Designing a minibinder against a bacterial pyrophosphokinase

The target is bacterial 2-amino-4-hydroxy-6-hydroxymethyldihydropteridine pyrophosphokinase.

Target sequence: MAIASSSVAVRVLLALGSNLGDRIGYLRAATAAIVERGYLERVRFSPIYETAPVGCSDQPNFLNCCITGTTSLPPDQLHSTLKALEVELGRKPRPRWHEREIDVDLILYGNLILRTPELEIPHPQALERAFVLIPAQAIAPEWIFPGTGRTIGELAATVKAEPPLRQIEESLFH

Starting binder sequence: QEDDEEGLFVLTKKSLSKLFKNNSDEEVIEILKKQGYTDENIFVIFSLYKSYGFNSKDFEITIAKKQ

The two are predicted to dock like this:
Amino acid sequence: MAIASSSVAVRVLLALGSNLGDRIGYLRAATAAIVERGYLERVRFSPIYETAPVGCSDQPNFLNCCITGTTSLPPDQLHSTLKALEVELGRKPRPRWHEREIDVDLILYGNLILRTPELEIPHPQALERAFVLIPAQAIAPEWIFPGTGRTIGELAATVKAEPPLRQIEESLFH
Amino acid sequence: QEDDEEGLFVLTKKSLSKLFKNNSDEEVIEILKKQGYTDENIFVIFSLYKSYGFNSKDFEITIAKKQ
């Protein structure tokens, strides 16, 4: 059937994070893989932000960013591909709230709202996370966050940024 | 609040199964377009219907109408 194999391109928002090892290097490696392998096209990159970890006070600070683009992959396939990329880049199993070499999270997939045991879109904690919304509003402020009737810019303006985010000088593009 | 049903398209396992069982793929596409689903929505609906196999568990696909 042609529609299933057609060139439909769905806009997506991804959030990336790292607080272990060469944090900038992990963010850049993940971004490069996503672009070079064609998981997303027409990609835009947010600034990179630094935040202190919540919960485990001994951990290094997080670097967080977002990217937008379009994909021809179905949402479950994109999700599993991103999780496989995390493992490929050296992510090791660890308890929650512990250090991460790299996280690559699917935040929004078009206007889809999906809740299955394997996949939740929009990401269930995105609305509470300044380290998602603030980078996202830098590159997609006018996108409607599905289920809220609000733009990313509106949501970012009211999200609690505690601990505060600091934009760093380095960027994903170099 | 669970309100605004006018802001959502909701497709249940039962309604999807009936739709796909009674119509060809091309007919399903036209039906969904007439109901206001975008090409992106239709791509996702077909993908999820084929992927999850609607033989065992209830689920819903929900799509926000405006972006």

Every structure and outcome here comes from comparing computer predictions, and none has been measured.

1. We begin with tryptophan in place of the binder's Phe43 and threonine in place of Glu60. Phe43, on the third helix, packs against target Val8, Leu73 and Pro74, while Glu60, on the second strand, grazes target Leu114. Does this variant lose affinity? No, it gains a great deal of predicted affinity and becomes the working design. Trp43 keeps the old contacts and adds target Ser5, Val10 and Ser72, whereas Thr60 only skims the surface. The larger ring probably covers this mostly nonpolar patch better, though the two edits are not tested apart.

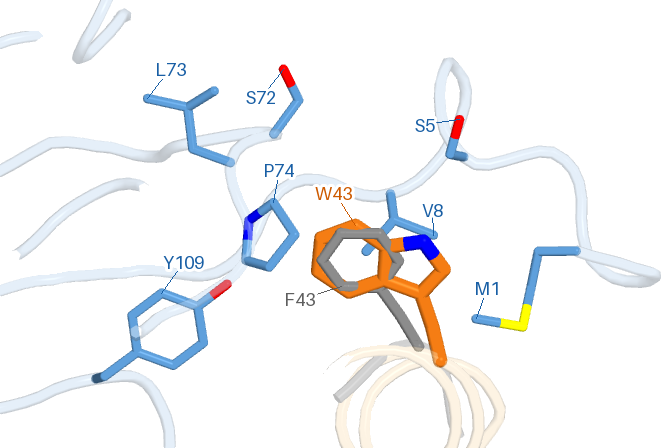
Tryptophan (orange) in place of Phe43 (gray), with target residues in blue, including Ser5, Val8, Ser72, Leu73 and Pro74. Throughout, dashed lines are the polar contacts of just the one model drawn; the discussion ignores those that don't recur across predictions.

2. Binder Asn41 hydrogen-bonds to target Asn111, and binder Thr62 both packs against target Ile113 and pairs with its backbone. With tyrosine in place of Asn41 and valine in place of Thr62, would the binder lose its grip? Yes, its predicted grip would loosen greatly, and no reliable binding arrangement emerges. Valine can make the same backbone bonds as threonine, so the cause may be its missing hydroxyl or the bulk of Tyr41.

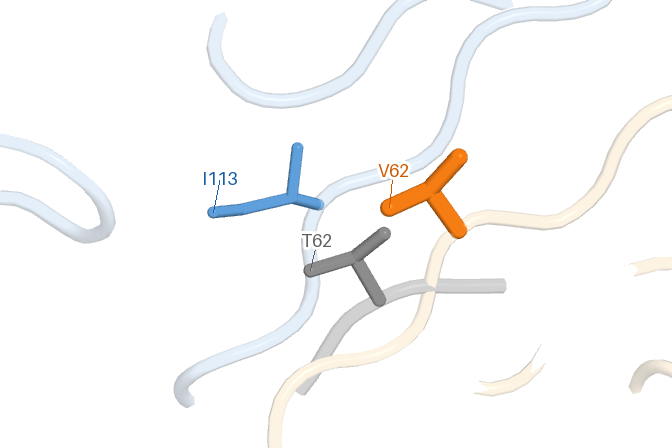
Valine in place of Thr62 beside target Ile113, with the variant laid onto the earlier design's pose.

3. Next come lysine in place of Ser51, phenylalanine in place of Thr60, methionine in place of Thr62 and tyrosine in place of Ala64. Ser51 hydrogen-bonds to target Asp76. The other three line the second strand, where Thr60 makes light contact, Thr62 pairs with target Ile113, and Ala64 pairs with target Asn111 and touches Pro146. Would binding get stronger? No, it is predicted to weaken sharply, and the binder cannot be placed with confidence. Three larger side chains may crowd the strand pairing, but that is a guess.

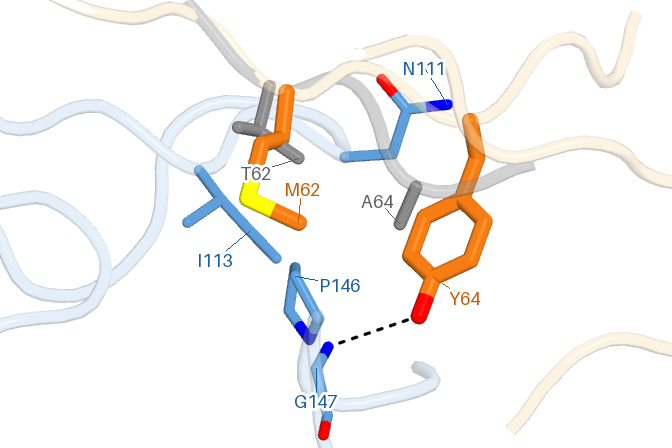
Tyrosine in place of Ala64 and methionine in place of Thr62, near target Asn111, Ile113 and Pro146.

4. Now take phenylalanine in place of Asn41, histidine in place of Phe46, glutamine in place of Leu48 and asparagine in place of Phe59. Asn41 bonds to target Asn111, Phe46 has no regular partner, Leu48 rests on target Pro75, Leu112 and Leu114, and Phe59 brushes target Thr116. Is this tolerated without loss of affinity? No, much of the predicted affinity is lost, and the model finds no convincing complex. A polar amide in Leu48's greasy surroundings is one plausible cause among several.

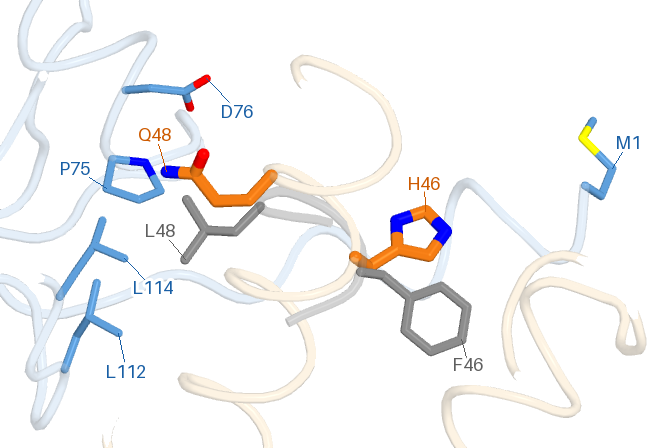
Glutamine in place of Leu48 and histidine in place of Phe46, with target Met1, Pro75, Leu112 and Leu114.

5. This variant has arginine in place of Glu40, phenylalanine in place of Ser51, methionine in place of Ile61 and valine in place of Ala64. The old residues respectively touch target Val10, bond to Asp76, skim Leu112 through Leu114 and pair with Asn111. Is it an improvement or a regression? A large predicted regression, again without a trustworthy pose. Phenylalanine cannot make Ser51's hydrogen bond, but there are no dependable contacts to tell us which edit matters.

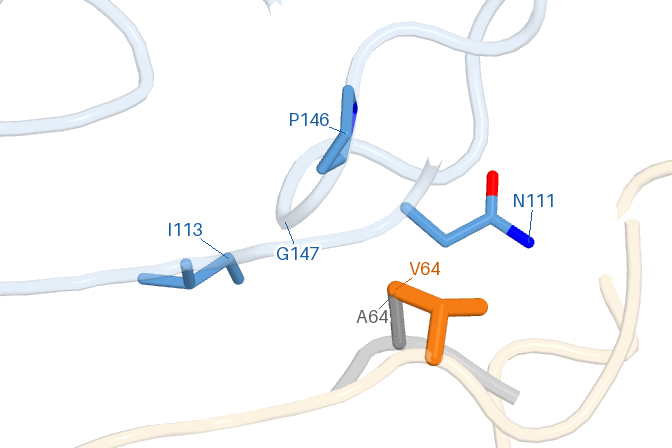
Valine in place of Ala64, near target Asn111, Ile113 and Pro146.

6. Consider arginine in place of Asp3, isoleucine in place of Val28, glutamine in place of Asn41 and glutamate in place of Ser47. Asp3 and Val28 have no lasting contact with the target, Asn41 bonds to its Asn111, and Ser47 lies against its Pro74. Does the variant lose affinity? Yes, predicted affinity falls steeply. Glu47 still meets Pro74, but Gln41 only grazes Asn111. Binder Ala64 loses target Pro146 and a bond to Asn111, and binder Leu48 loses target Leu112. That region seems to loosen, though any of the edits could be responsible.

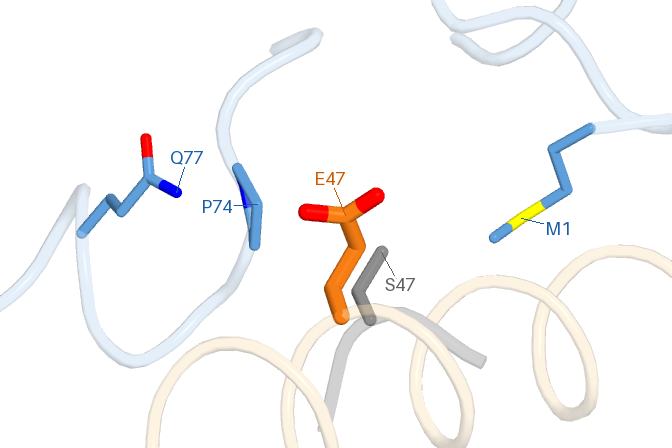
Glutamate in place of Ser47, near target Pro74 and Gln77.

7. Binder Lys57 sits in a loop and holds nothing steadily on the target. With tyrosine in place of Lys57, would the binder lose its grip? No, its predicted grip would tighten greatly, and this becomes the working design. Tyr57 packs against target Thr116, Pro117 and Glu118 and hydrogen-bonds to Glu118. A ring with a polar tip seems well suited to this partly polar surface. The gain comes even though binder Asn41 loses its bond to target Asn111 and Trp43 loses target Val10.

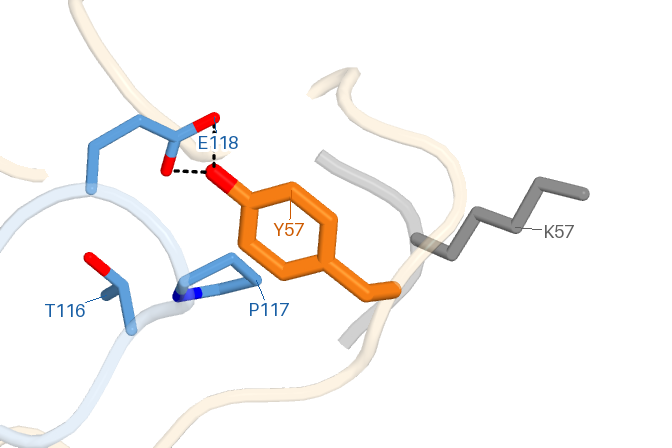
Tyrosine in place of Lys57, beside target Thr116, Pro117 and Glu118.

8. Phe46, on the binder's third helix, has no consistent target partner. With tyrosine in place of Phe46, would binding get stronger? No, predicted binding would stay about the same, so Phe46 remains. Tyr46 does reach target Ile3, but a contact so near the presumably mobile end of the chain may be worth little.

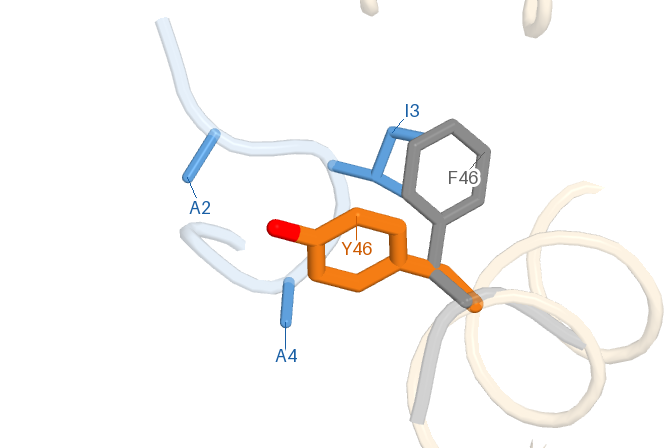
Tyrosine in place of Phe46, near target Ala2, Ile3 and Ala4.

9. Asp3, near the binder's amino terminus, makes no steady contact. Is arginine in place of Asp3, on its own, tolerated without loss of affinity? No, the predicted loss is large. Arg3 finds no partner either, while binder Asn41 regains its bond to target Asn111 and binder Ile63 picks up target Leu112. The contacts do not explain this result, which warns us that the same edit could account for the loss in variant 6.

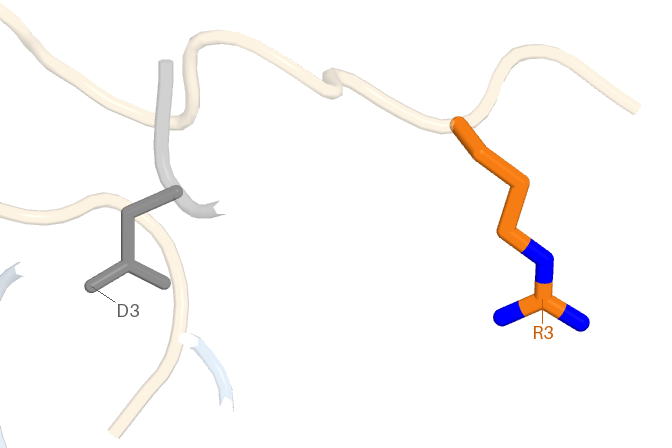
Arginine in place of Asp3, with the old binder laid onto the new pose and no target residue near enough to draw.

10. Here we have asparagine in place of Gln1, asparagine in place of Asp39, phenylalanine in place of Glu40 and isoleucine in place of Thr62. Gln1 has no regular partner, Asp39 brushes target Ile3, Glu40 rests on target Val10, and Thr62 pairs with target Ile113. Improvement or regression? A severe predicted regression, with no dependable placement of the binder. Replacing Thr62 has accompanied this outcome before, which suggests that threonine matters, although it never changes alone.

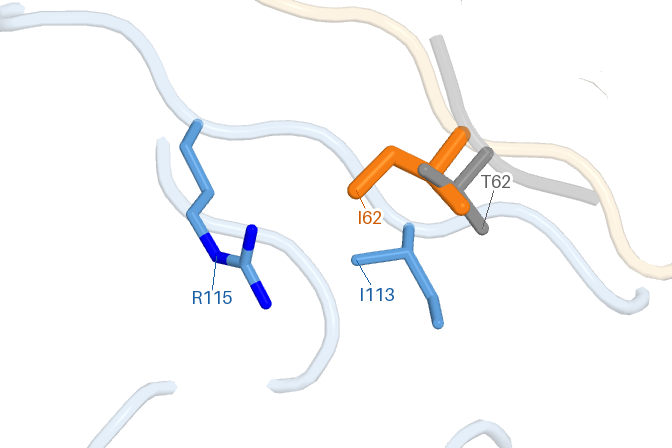
Isoleucine in place of Thr62, near target Ile113 and Arg115.

11. Try leucine in place of Gln1, which lacks a steady contact, and phenylalanine in place of Ser47, which touches target Pro74. Does this variant lose affinity? Yes, predicted affinity drops heavily. Leu1 remains without a partner. Phe47 keeps Pro74 and reaches target Asp76, while binder Ser51 loses its hydrogen bond to that aspartate. The ring may be intruding on a polar contact, a cost that new contacts at binder Asn41 and Ile63 apparently fail to offset.

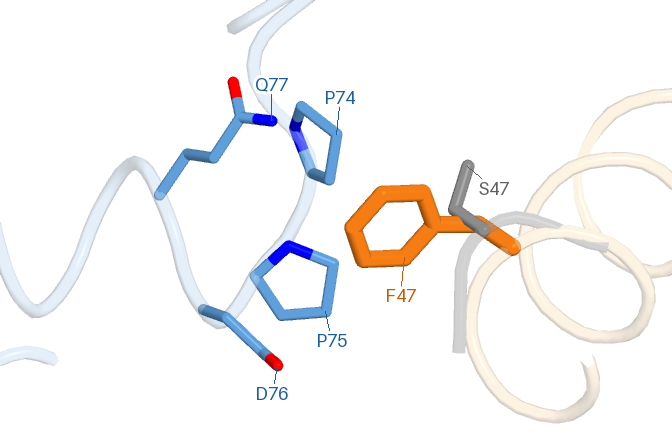
Phenylalanine in place of Ser47, beside target Pro74, Pro75, Asp76 and Gln77.

12. Suppose we put lysine in place of Glu2, isoleucine in place of both Val44 and Leu48, and glutamate in place of Ser51. Glu2 holds nothing steadily, Val44 touches target Leu112, Leu48 covers target Pro75, Leu112 and Leu114, and Ser51 bonds to target Asp76. Would the grip loosen? No, the predicted grip stays much the same, and the working design is unchanged. Ile44 adds target Val10 and Tyr109, Ile48 keeps leucine's partners, and Glu51 brings a negative charge close to Asp76. Better packing and charge repulsion may be cancelling.

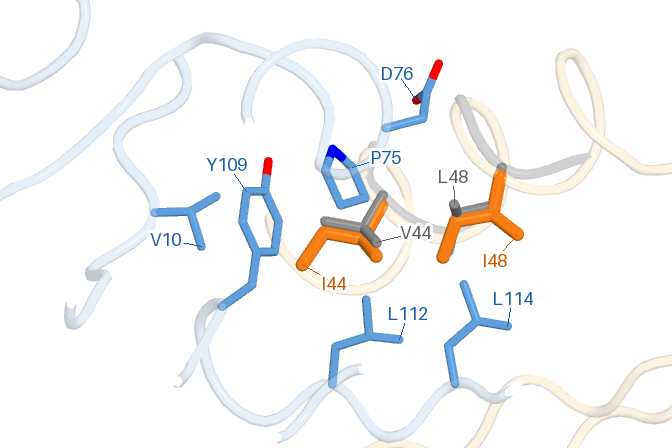
Isoleucine in place of Leu48 and Val44, with target Val10, Pro75, Tyr109, Leu112 and Leu114.

13. Binder Ala64 pairs with target Asn111 and touches Pro146, while the terminal Gln67 brushes target Arg11, Asn111 and Ile144. With glycine in place of Ala64 and leucine in place of Gln67, would binding get stronger? No, it is predicted to weaken greatly instead. Leu67 meets target Val10, but Gly64 loses Pro146 and the backbone-to-backbone bond, though it still hydrogen-bonds to Asn111. Glycine is flexible and has no side chain to pack, so it may let the strand fray.

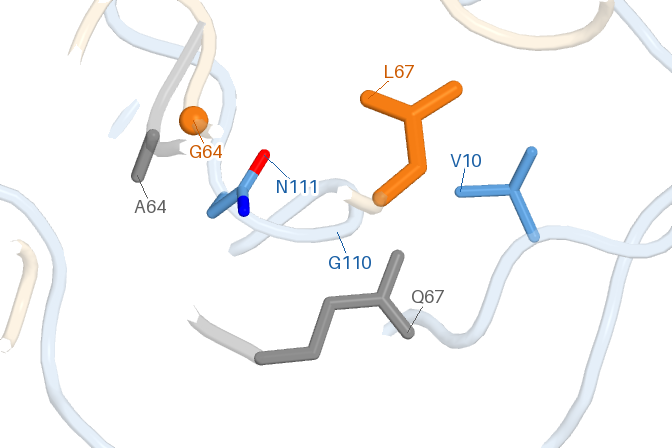
Leucine in place of Gln67 and glycine in place of Ala64, near target Val10, Gly110 and Asn111, with the old binder laid onto the new pose.

14. The next edits are proline in place of Glu2, methionine in place of Ile29, threonine in place of Leu48 and glutamine in place of Lys66. Of the old residues, only Leu48 packs firmly, on target Pro75, Leu112 and Leu114, while Lys66 grazes target Ile144. Is affinity preserved? No, the model predicts a large loss. Thr48 keeps only Leu114, and the other new residues make no steady contact. As with glutamine earlier, a more polar side chain probably serves this hydrophobic patch poorly.

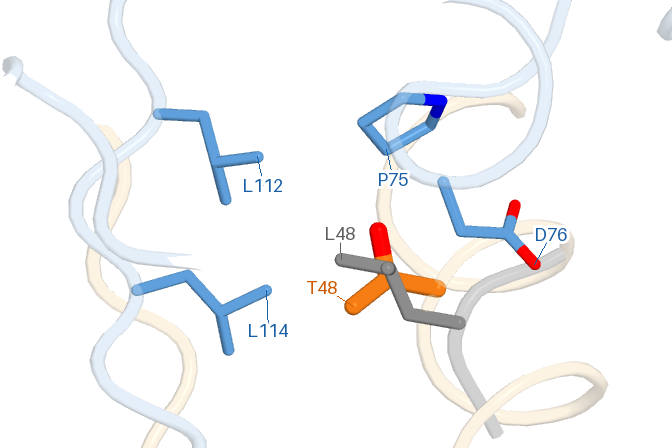
Threonine in place of Leu48, near target Pro75, Leu112 and Leu114.

15. Now take lysine in place of both Ser17 and Asn55, phenylalanine in place of Tyr52 and valine in place of Ala64. Ser17 and Asn55 have no regular partners, Tyr52 packs on target Asp76 and Thr116, and Ala64 pairs with target Asn111 beside Pro146. Improvement or regression? A predicted improvement, and all these edits enter the working design. Phe52 adds target Glu118 and Leu119, and Lys55 forms a salt bridge with Glu118. Lys17 finds no partner, and Val64 keeps alanine's contacts, so valine can fit here despite variant 5. The closer packing and the charge pair are the likeliest contributors, though neither is isolated.

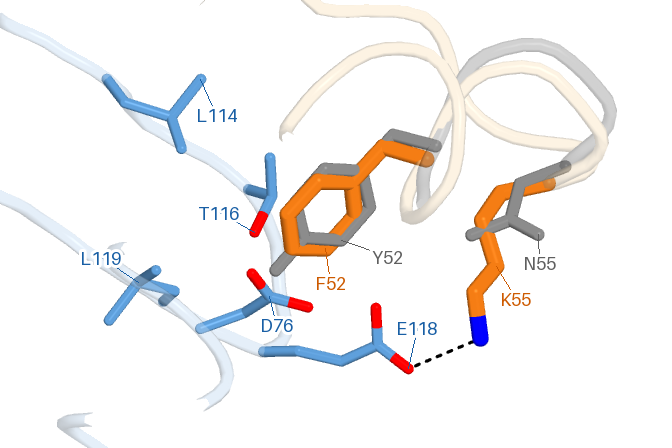
Phenylalanine in place of Tyr52 and lysine in place of Asn55, with target Asp76, Thr116, Glu118 and Leu119.

16. Consider valine in place of Glu6, glutamine in place of Glu40, arginine in place of Lys50 and tyrosine in place of Phe52. Glu6 hydrogen-bonds to the backbone of target Gly149, Glu40 touches target Val10, Lys50 has no steady partner, and Phe52 spans target Asp76, Thr116, Glu118 and Leu119. Does the variant lose affinity? Yes, predicted affinity declines. Gln40 keeps Val10 and Arg50 skims target Met1, but Val6 loses the hydrogen bond and Tyr52 gives up Glu118 and Leu119. Either loss could matter, and the second suggests that a hydroxyl keeps the ring from settling in.

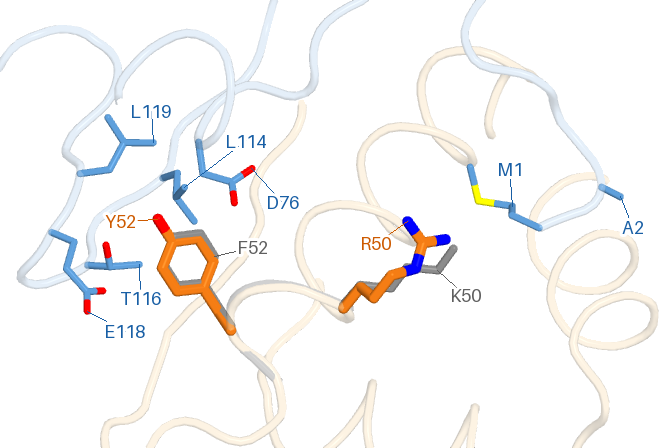
Tyrosine in place of Phe52 and arginine in place of Lys50, with target Met1, Asp76, Thr116, Glu118 and Leu119.

17. Binder Asp3 still has no lasting contact with the target. With arginine in place of Asp3 in the present working design, would the grip loosen? Yes, it is predicted to loosen, though less dramatically than before. Arg3 again holds nothing. Reversing the charge might alter long-range electrostatics or the binder's own structure, but the contacts offer no explanation.

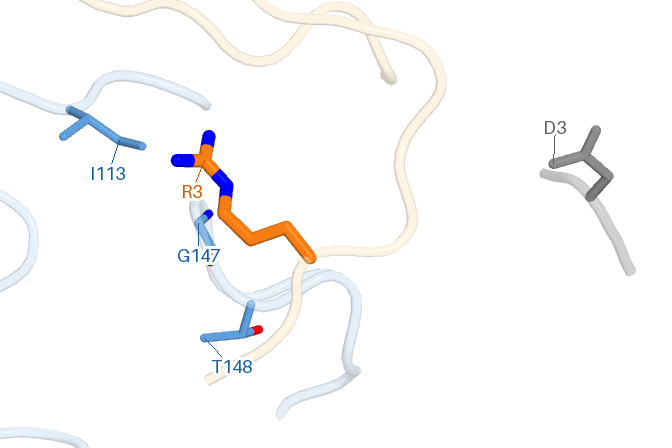
Arginine in place of Asp3, with target Ile113, Gly147 and Thr148, and the old binder laid onto the new pose.

18. This variant has arginine in place of Glu6, glutamine in place of Glu40, lysine in place of Ile42 and isoleucine in place of Leu48. The old residues respectively bond to target Gly149, touch Val10, pack on Ile3 and cover Pro75, Leu112 and Leu114. Would binding get stronger? No, it is predicted to weaken greatly. Ile48 keeps its partners and Gln40 adds a bond to the backbone of target Ala9, but Arg6 loses Gly149 and Lys42 only grazes Ile3. Those losses, or the shift toward positive charge, seem likelier causes than Ile48, which also appeared in the neutral variant 12.

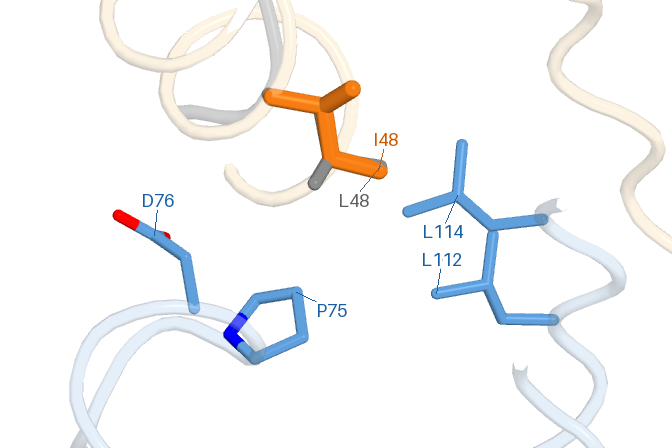
Isoleucine in place of Leu48, near target Pro75, Leu112 and Leu114.

The best design overall is variant 15, which is predicted to bind far better than the start. It carries Lys17, Trp43, Phe52, Lys55, Tyr57, Thr60 and Val64, and its interface is modelled with confidence.

Final binder sequence: QEDDEEGLFVLTKKSLKKLFKNNSDEEVIEILKKQGYTDENIWVIFSLYKSFGFKSYDFTITIVKKQ

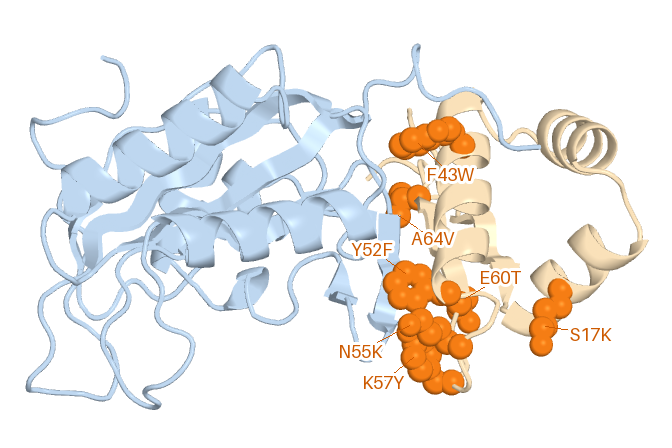
The final complex, with the target in pale blue, the binder in pale orange and the side chains that differ from the start as orange spheres.

So what does this target want from a binder? Along the third helix, the predictions favor a large aromatic, Trp43, over target Val8, Leu73 and Pro74, and aliphatic side chains at binder positions 44 and 48 against the patch around target Leu112. Small serines at binder positions 47 and 51 suit target Pro74 and Asp76. Around target Thr116 through Leu119, the predictions favor Phe52 for packing, Lys55 for a salt bridge and Tyr57 for both packing and a hydrogen bond, the last being the only gain traced to a single edit. They also favor intact backbone pairing with target Ile113 and Asn111, through binder Thr62 and an alanine or valine at position 64, and keeping binder Glu6 for its bond to target Gly149.

The predictions argue most directly against arginine at binder position 3, for reasons that remain unclear. With less certainty, because these edits always come with others, they disfavor polar residues at binder position 48, bulk at 47, glycine at 64 and replacements for Glu6 or Thr62.